# Interface changes in a minibinder against a PqqD family protein

The target is a PqqD family protein from Actinomycetes.

Target sequence: MSETKKPDTGTTRLQRYVSVSDVEDGMVLLDERKGRCFKLNSSGALILRALLDGLSAADVARTLVERYEVSQERAAADVAALTVELSGKGLVVV

Starting binder sequence: EEEEEEEAEVEAANENGIGKPIYLRLTRANTARIRSLIRAIKRNKSKLTIKELKKELSDFVSSIAQ

Co-folded model of the target and the binder:
């Protein structure tokens, strides 16, 4: 038990076998184990980038509200949906 | 072992949805090309070269998606 205490926010991580790159119109994810590719559009890339940077889902939703002029409820739902989809396809760990 | 396109109906048809992913099954050659581009982007120190490589990656993925 030698680890220092960490913030509990933003625990989303890519699986080891997933490679990613930001591109101008989104993000490309490569599942190197299965040879499968996912492309996120700009809004999806913003969500995933923020989660990987350590922001909580709530913080990401607030950013979406300000940037895309959507309701808080819509933004929170979209963040959760993307997280569930990426986790379900084996691309991230939450 | 392959799950043949059984999930085409599961993807949301949300034309205005945030975070709509496009799923691509790759040949071995396409996988190697994408892997090489991502690695080159990560290893490169020049911002101009990185931008060019990212454009190449984006263009290549778009060409496969069509």
């Amino acid at each position: 038990m030698s680890e220092t205490k960490k913030p509990d926010t933003g625990t989303t991580r890519l699986q080891r076998y997933v490679s990613v790159s930001d591109v101008e119109d989104g993000m490309v994810l490569l599942d190197e184990r299965k040879g499968r590719c996912f492309k996120l559009n700009s809004s999806g890339a913003l969500i995933l980038r923020a989660l990987l940077d350590g922001l909580s889902a709530a913080d990401v939703a607030r950013t979406l509200v300000e940037r895309y002029e959507v309701s808080q409820e819509r933004a929170a739902a979209d963040v959760a949906a993307l997280t569930v989809e990426l986790s379900g396809k084996g691309l991230v760990v939450v | 072992e392959e799950e043949e396109e059984e999930e085409a109906e599961v993807e949301a048809a949300n034309e205005n949805g945030i975070g709509k992913p496009i799923y691509l099954r790759l040949t071995r050659a396409n996988t190697a090309r994408i892997r090489s581009l991502i690695r080159a982007i990560k290893r490169n120190k020049s911002k101009l070269t990185i931008k060019e490589l990212k454009k190449e990656l984006s263009d290549f993925v778009s060409s496969i998606a069509q």

All structures and effects on binding described here are computed predictions, untested by experiment.

## The first helix and the strand

The first variant makes the change K42L in the starting design, which serves as the template until a variant improves on it. Binder K42, in the first helix, only grazes target V20. Applied to the template, K42L is predicted to disfavor binding. The variant has no reliably modeled placement on the target, so contacts cannot explain the loss.

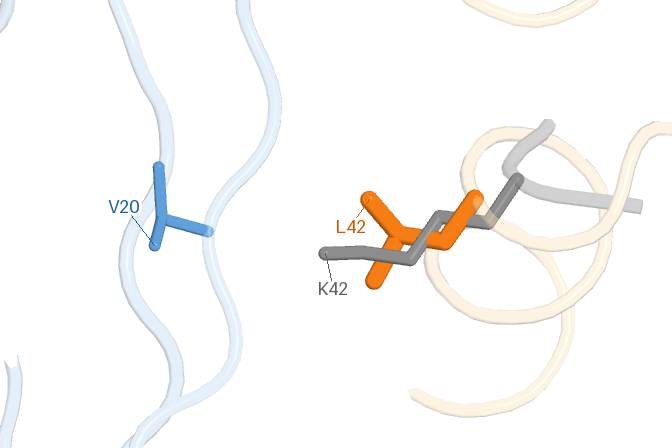
K42L near target V20, with the old side chain in gray, the new one in orange and the target in blue. Only one of the repeated predictions is pictured each time, with dashes for its possible hydrogen bonds; the description keeps to bonds found in a majority of the models.

P21F replaces a proline in the binder's strand that rests against target L40 and E85. With P21F, the binder is expected to bind much more tightly. Phenylalanine keeps those contacts and adds target F38, while binder K20 gains backbone hydrogen bonds with target N41 and binder Y23 reaches target K89. The ring probably covers this largely nonpolar patch better, and removing proline may help the neighboring backbone pair with the target. This variant becomes the template.

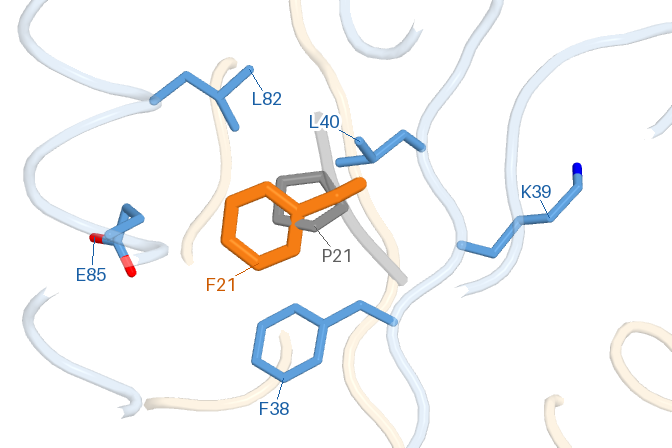
P21F with target F38, K39, L40, L82 and E85.

L24I alters a strand residue whose backbone hydrogen-bonds to that of target C37. Its predicted effect on binding, judged against the template, is neutral. The bond persists, plausibly because it depends little on the side chain, and binder I22 gains contact with target K39. The template keeps leucine.

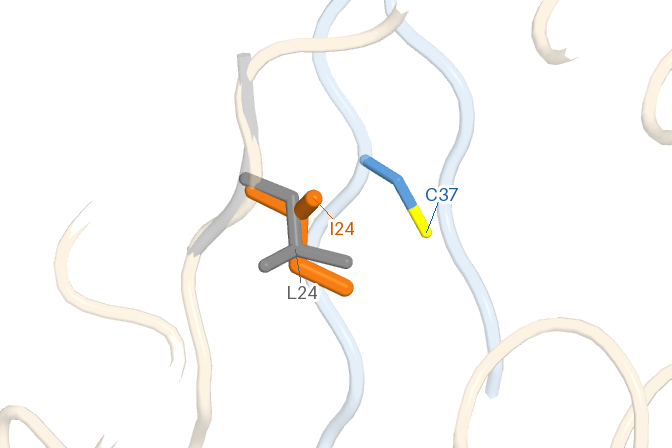
L24I beside target C37.

R35Y replaces an arginine in the first helix that lies against target L30 and E32 and forms a salt bridge with the latter. This variant's modeled binding is far weaker than that of the template. Tyrosine touches the same residues, and binder I38 gains contact with target L30, but the salt bridge disappears. Losing the positive charge beside target E32 is a likely cause.

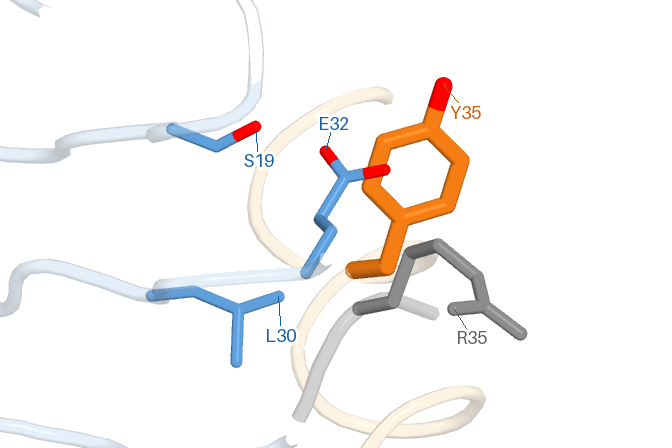
R35Y with target S19, L30 and E32.

Y23I changes a strand tyrosine that hydrogen-bonds to target R36 and lies against R36, F38 and K89. Relative to the template, Y23I does not appreciably alter the predicted association. Isoleucine retains target F38 and K89 but loses R36. Binder F21 gains target L82 and K89, and binder I22 gains target K39, while binder R25 and K54 lose packing with target R36 and V23, respectively. These gains and losses may cancel, and the change is not kept.

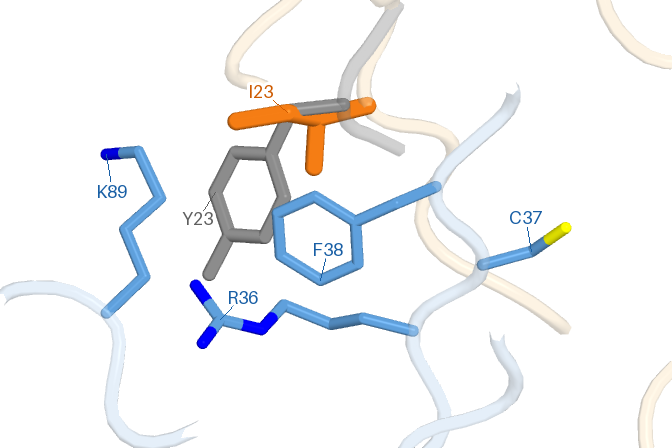
Y23I with target R36, C37, F38 and K89.

I34W enlarges a residue of the first helix that sits against target L30 and C37. The computed effect of I34W on binding is strongly negative. No dependable arrangement of the complex emerges, so new contacts cannot be assigned. Tryptophan may simply be too large for the space that isoleucine occupies.

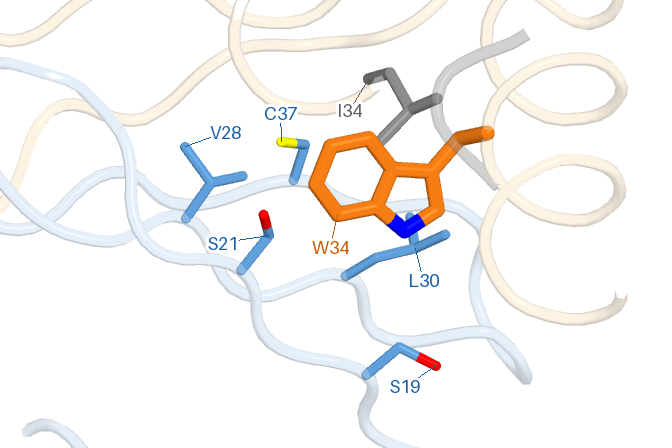
I34W with target S19, S21, V28, L30 and C37.

## Side chains along the strand

Y23S puts a small polar residue in place of the tyrosine that contacts target R36, F38 and K89. Applied to the template, Y23S is predicted to favor binding. Serine hydrogen-bonds to target R36 and still touches F38. Binder F21 gains target L82 and K89, and binder I22 gains target K39, although binder I38 and K54 lose target S21 and V23, respectively. Isoleucine at position 23 allows the same gains without the hydrogen bond, so serine's advantage may lie in making room for its neighbors while preserving that bond. The template now carries P21F+Y23S.

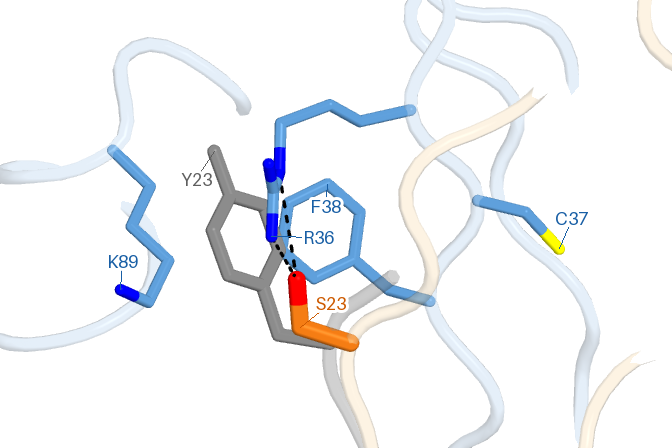
Y23S with target R36, C37, F38 and K89.

L24I is tried on this new template, where the leucine backbone still pairs with target C37. With L24I, the binder is expected to bind about as tightly. Isoleucine keeps the pairing and adds packing against target C37, apparently too little to matter. Leucine stays.

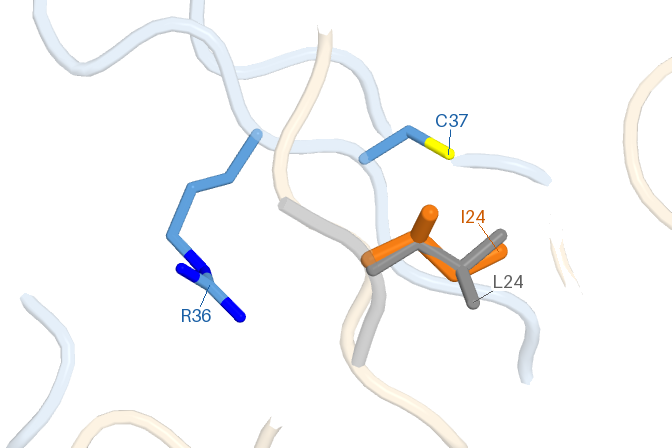
L24I with target R36 and C37.

F21I exchanges the ring that contacts target F38, L40, L82, E85 and K89 for a branched aliphatic side chain. The predicted effect on binding, judged against the template, is a reduction. Isoleucine touches the same residues. Elsewhere, binder L26 loses its backbone hydrogen bond with target G35, while gains include a salt bridge between binder R39 and target E32. The contacts do not clearly explain the result, but a broad, flat ring may fit this patch more closely.

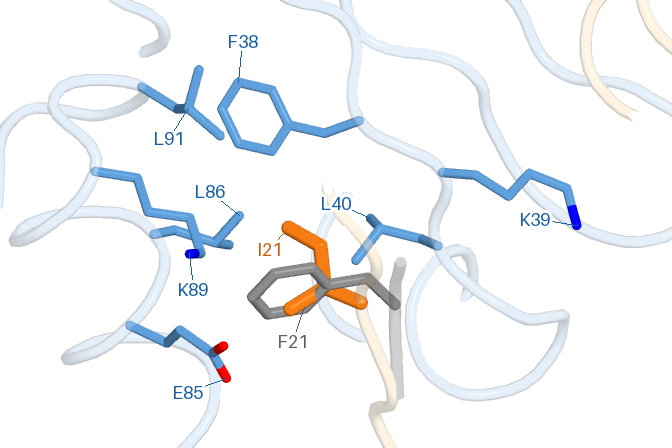
F21I with target F38, L40, E85, L86, K89 and L91.

## The helices and the loop before the strand

T31L replaces a threonine in the first helix that only brushes target L30 and G35. The modeled binding of this variant is on par with that of the template. Leucine settles against both residues, and binder I38 also reaches target L30. The extra packing seems to offer no net benefit, and threonine is retained.

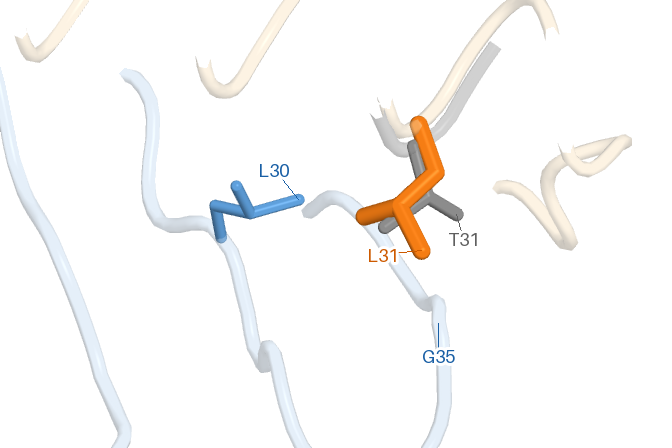
T31L with target L30 and G35.

G19R adds a long, charged side chain to a loop position whose backbone hydrogen-bonds to target S43. Relative to the template, G19R greatly weakens the predicted association. Arginine keeps that bond, touches target L82 and forms a salt bridge with target E85. However, binder G17 loses its hydrogen bond to target N41, and binder F21 and I22 lose target L82 and K39, respectively. Arginine probably shifts the loop and competes with binder F21 for space, at a cost the salt bridge does not repay.

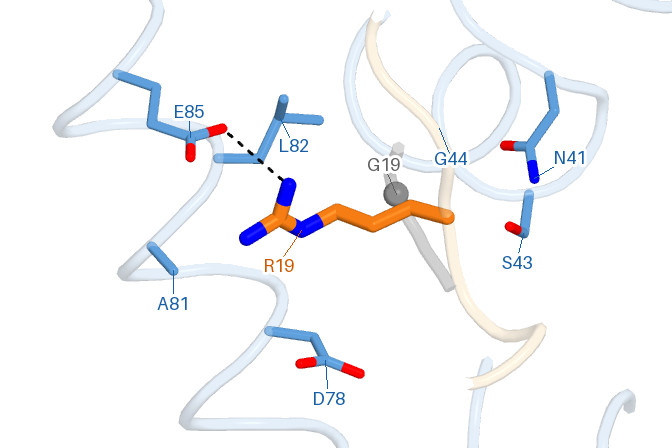
G19R with target N41, S43, D78, L82 and E85.

V61I slightly enlarges a residue of the second helix that rests on target V28 and C37. The computed effect of V61I on binding is neutral. Isoleucine has the same partners, suggesting that the site accepts the extra carbon without benefiting from it. Valine stays in the template.

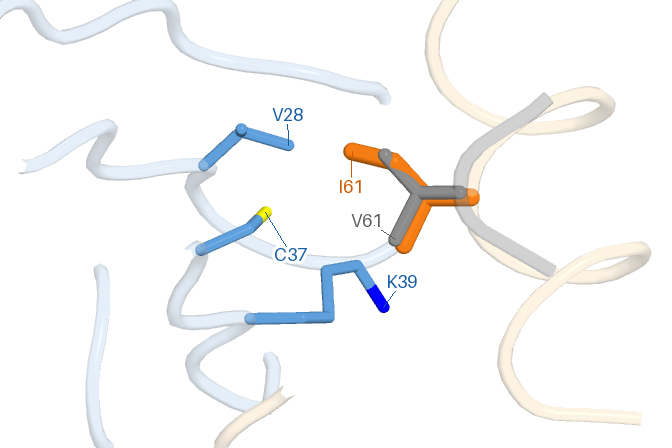
V61I with target V28, C37 and K39.

## The strand and its adjoining loop

F21V shrinks the side chain that spans target F38, L40, L82, E85 and K89. Applied to the template, F21V is predicted to disfavor binding. Valine keeps target F38, L40 and E85 but not L82 or K89, and binder I22 loses target K39. Valine appears too short to cover the patch.

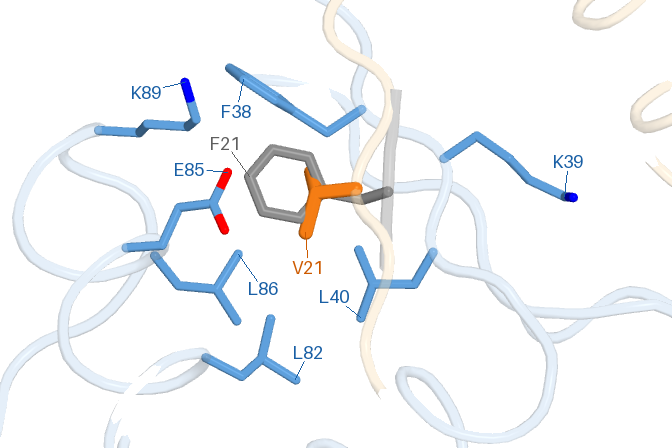
F21V with target F38, K39, L40, L82, E85 and K89.

F21T places a small hydroxyl-bearing residue where phenylalanine covers that same patch. With F21T, the binder is expected to bind less tightly. Threonine hydrogen-bonds to target E85 and K89 but packs only against L40 and E85, and binder S23 loses its bond to target R36. The new polar contacts apparently cannot replace the ring's nonpolar coverage, and phenylalanine is retained.

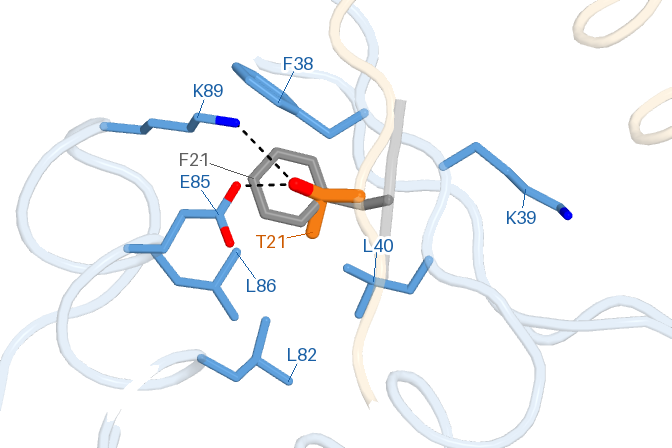
F21T with target F38, L40, L82, E85 and K89.

G19N gives an amide side chain to the loop glycine whose backbone bonds to target S43. Judged against the template, the predicted effect on binding is a reduction. Asparagine hydrogen-bonds to target S43 and to the backbones of target G44 and D78. Binder I18 gains backbone bonds to target N41 and S43 but loses packing with target L64 and V70, and binder G17 loses its bond to target N41. As with arginine, a side chain here seems to rearrange the loop at its neighbors' expense.

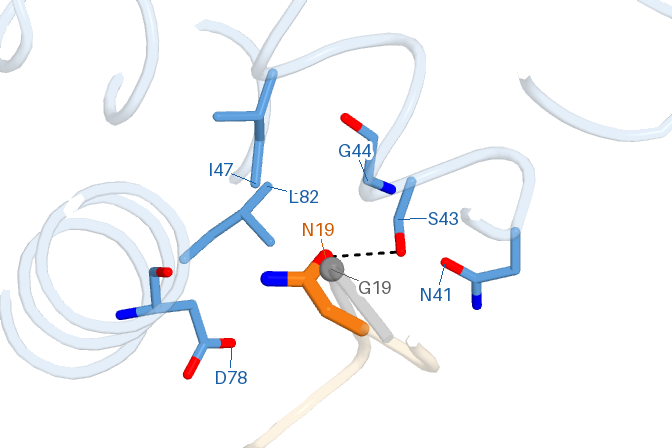
G19N with target N41, S43, G44 and D78.

L24M introduces a flexible, unbranched side chain where the binder's backbone pairs with target C37. This variant's modeled binding is on par with that of the template. Methionine preserves the pairing and also touches target C37, as isoleucine can, which again suggests that the backbone matters most here. The change is not kept.

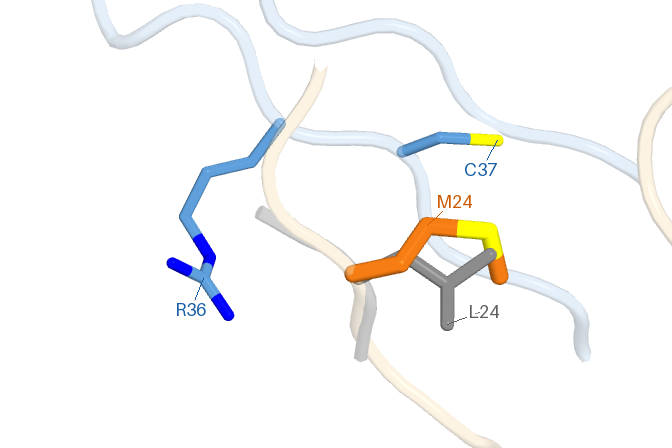
L24M with target R36 and C37.

## The resulting interface

The best design is P21F+Y23S. It is predicted to bind far better than the starting design, and its interface is modeled with confidence.

Final binder sequence: EEEEEEEAEVEAANENGIGKFISLRLTRANTARIRSLIRAIKRNKSKLTIKELKKELSDFVSSIAQ

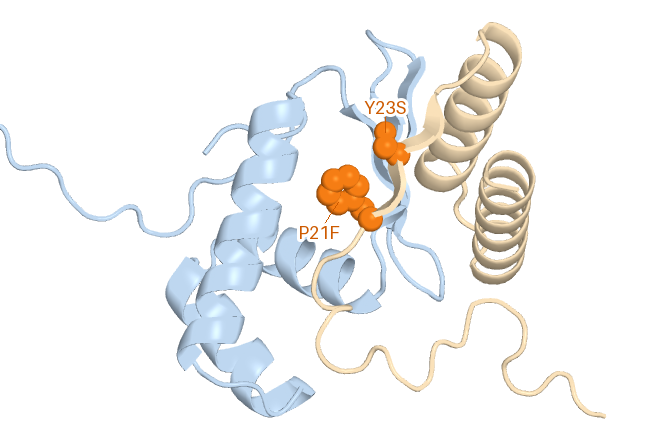
The final complex, with the target in pale blue, the binder in pale orange and the changed side chains, F21 and S23, as orange spheres.

## What the target surface favors

The predictions favor a binder whose backbone pairs with the target's, with binder K20, I22, L24 and L26 bonding to target N41, K39, C37 and G35, respectively. At binder position 21 they favor phenylalanine, spread across target F38, L40, L82, E85 and K89, over proline, isoleucine, valine or threonine. Position 23 does best with a small side chain that still hydrogen-bonds to target R36, whereas position 24 accepts leucine, isoleucine or methionine. Glycine is preferred at position 19, even over residues that add hydrogen bonds or a salt bridge.

In the helices, aliphatic side chains at binder positions 34, 57 and 61 cover target V23, V28, L30 and C37, and added bulk at positions 31 and 61 brings no predicted gain. Arginine is favored at position 35 beside target E32, although the final model shows packing there without the salt bridge. The predictions argue against tryptophan at 34, tyrosine at 35 and leucine at 42, and against adding contacts that disturb the loop or the packing of binder F21.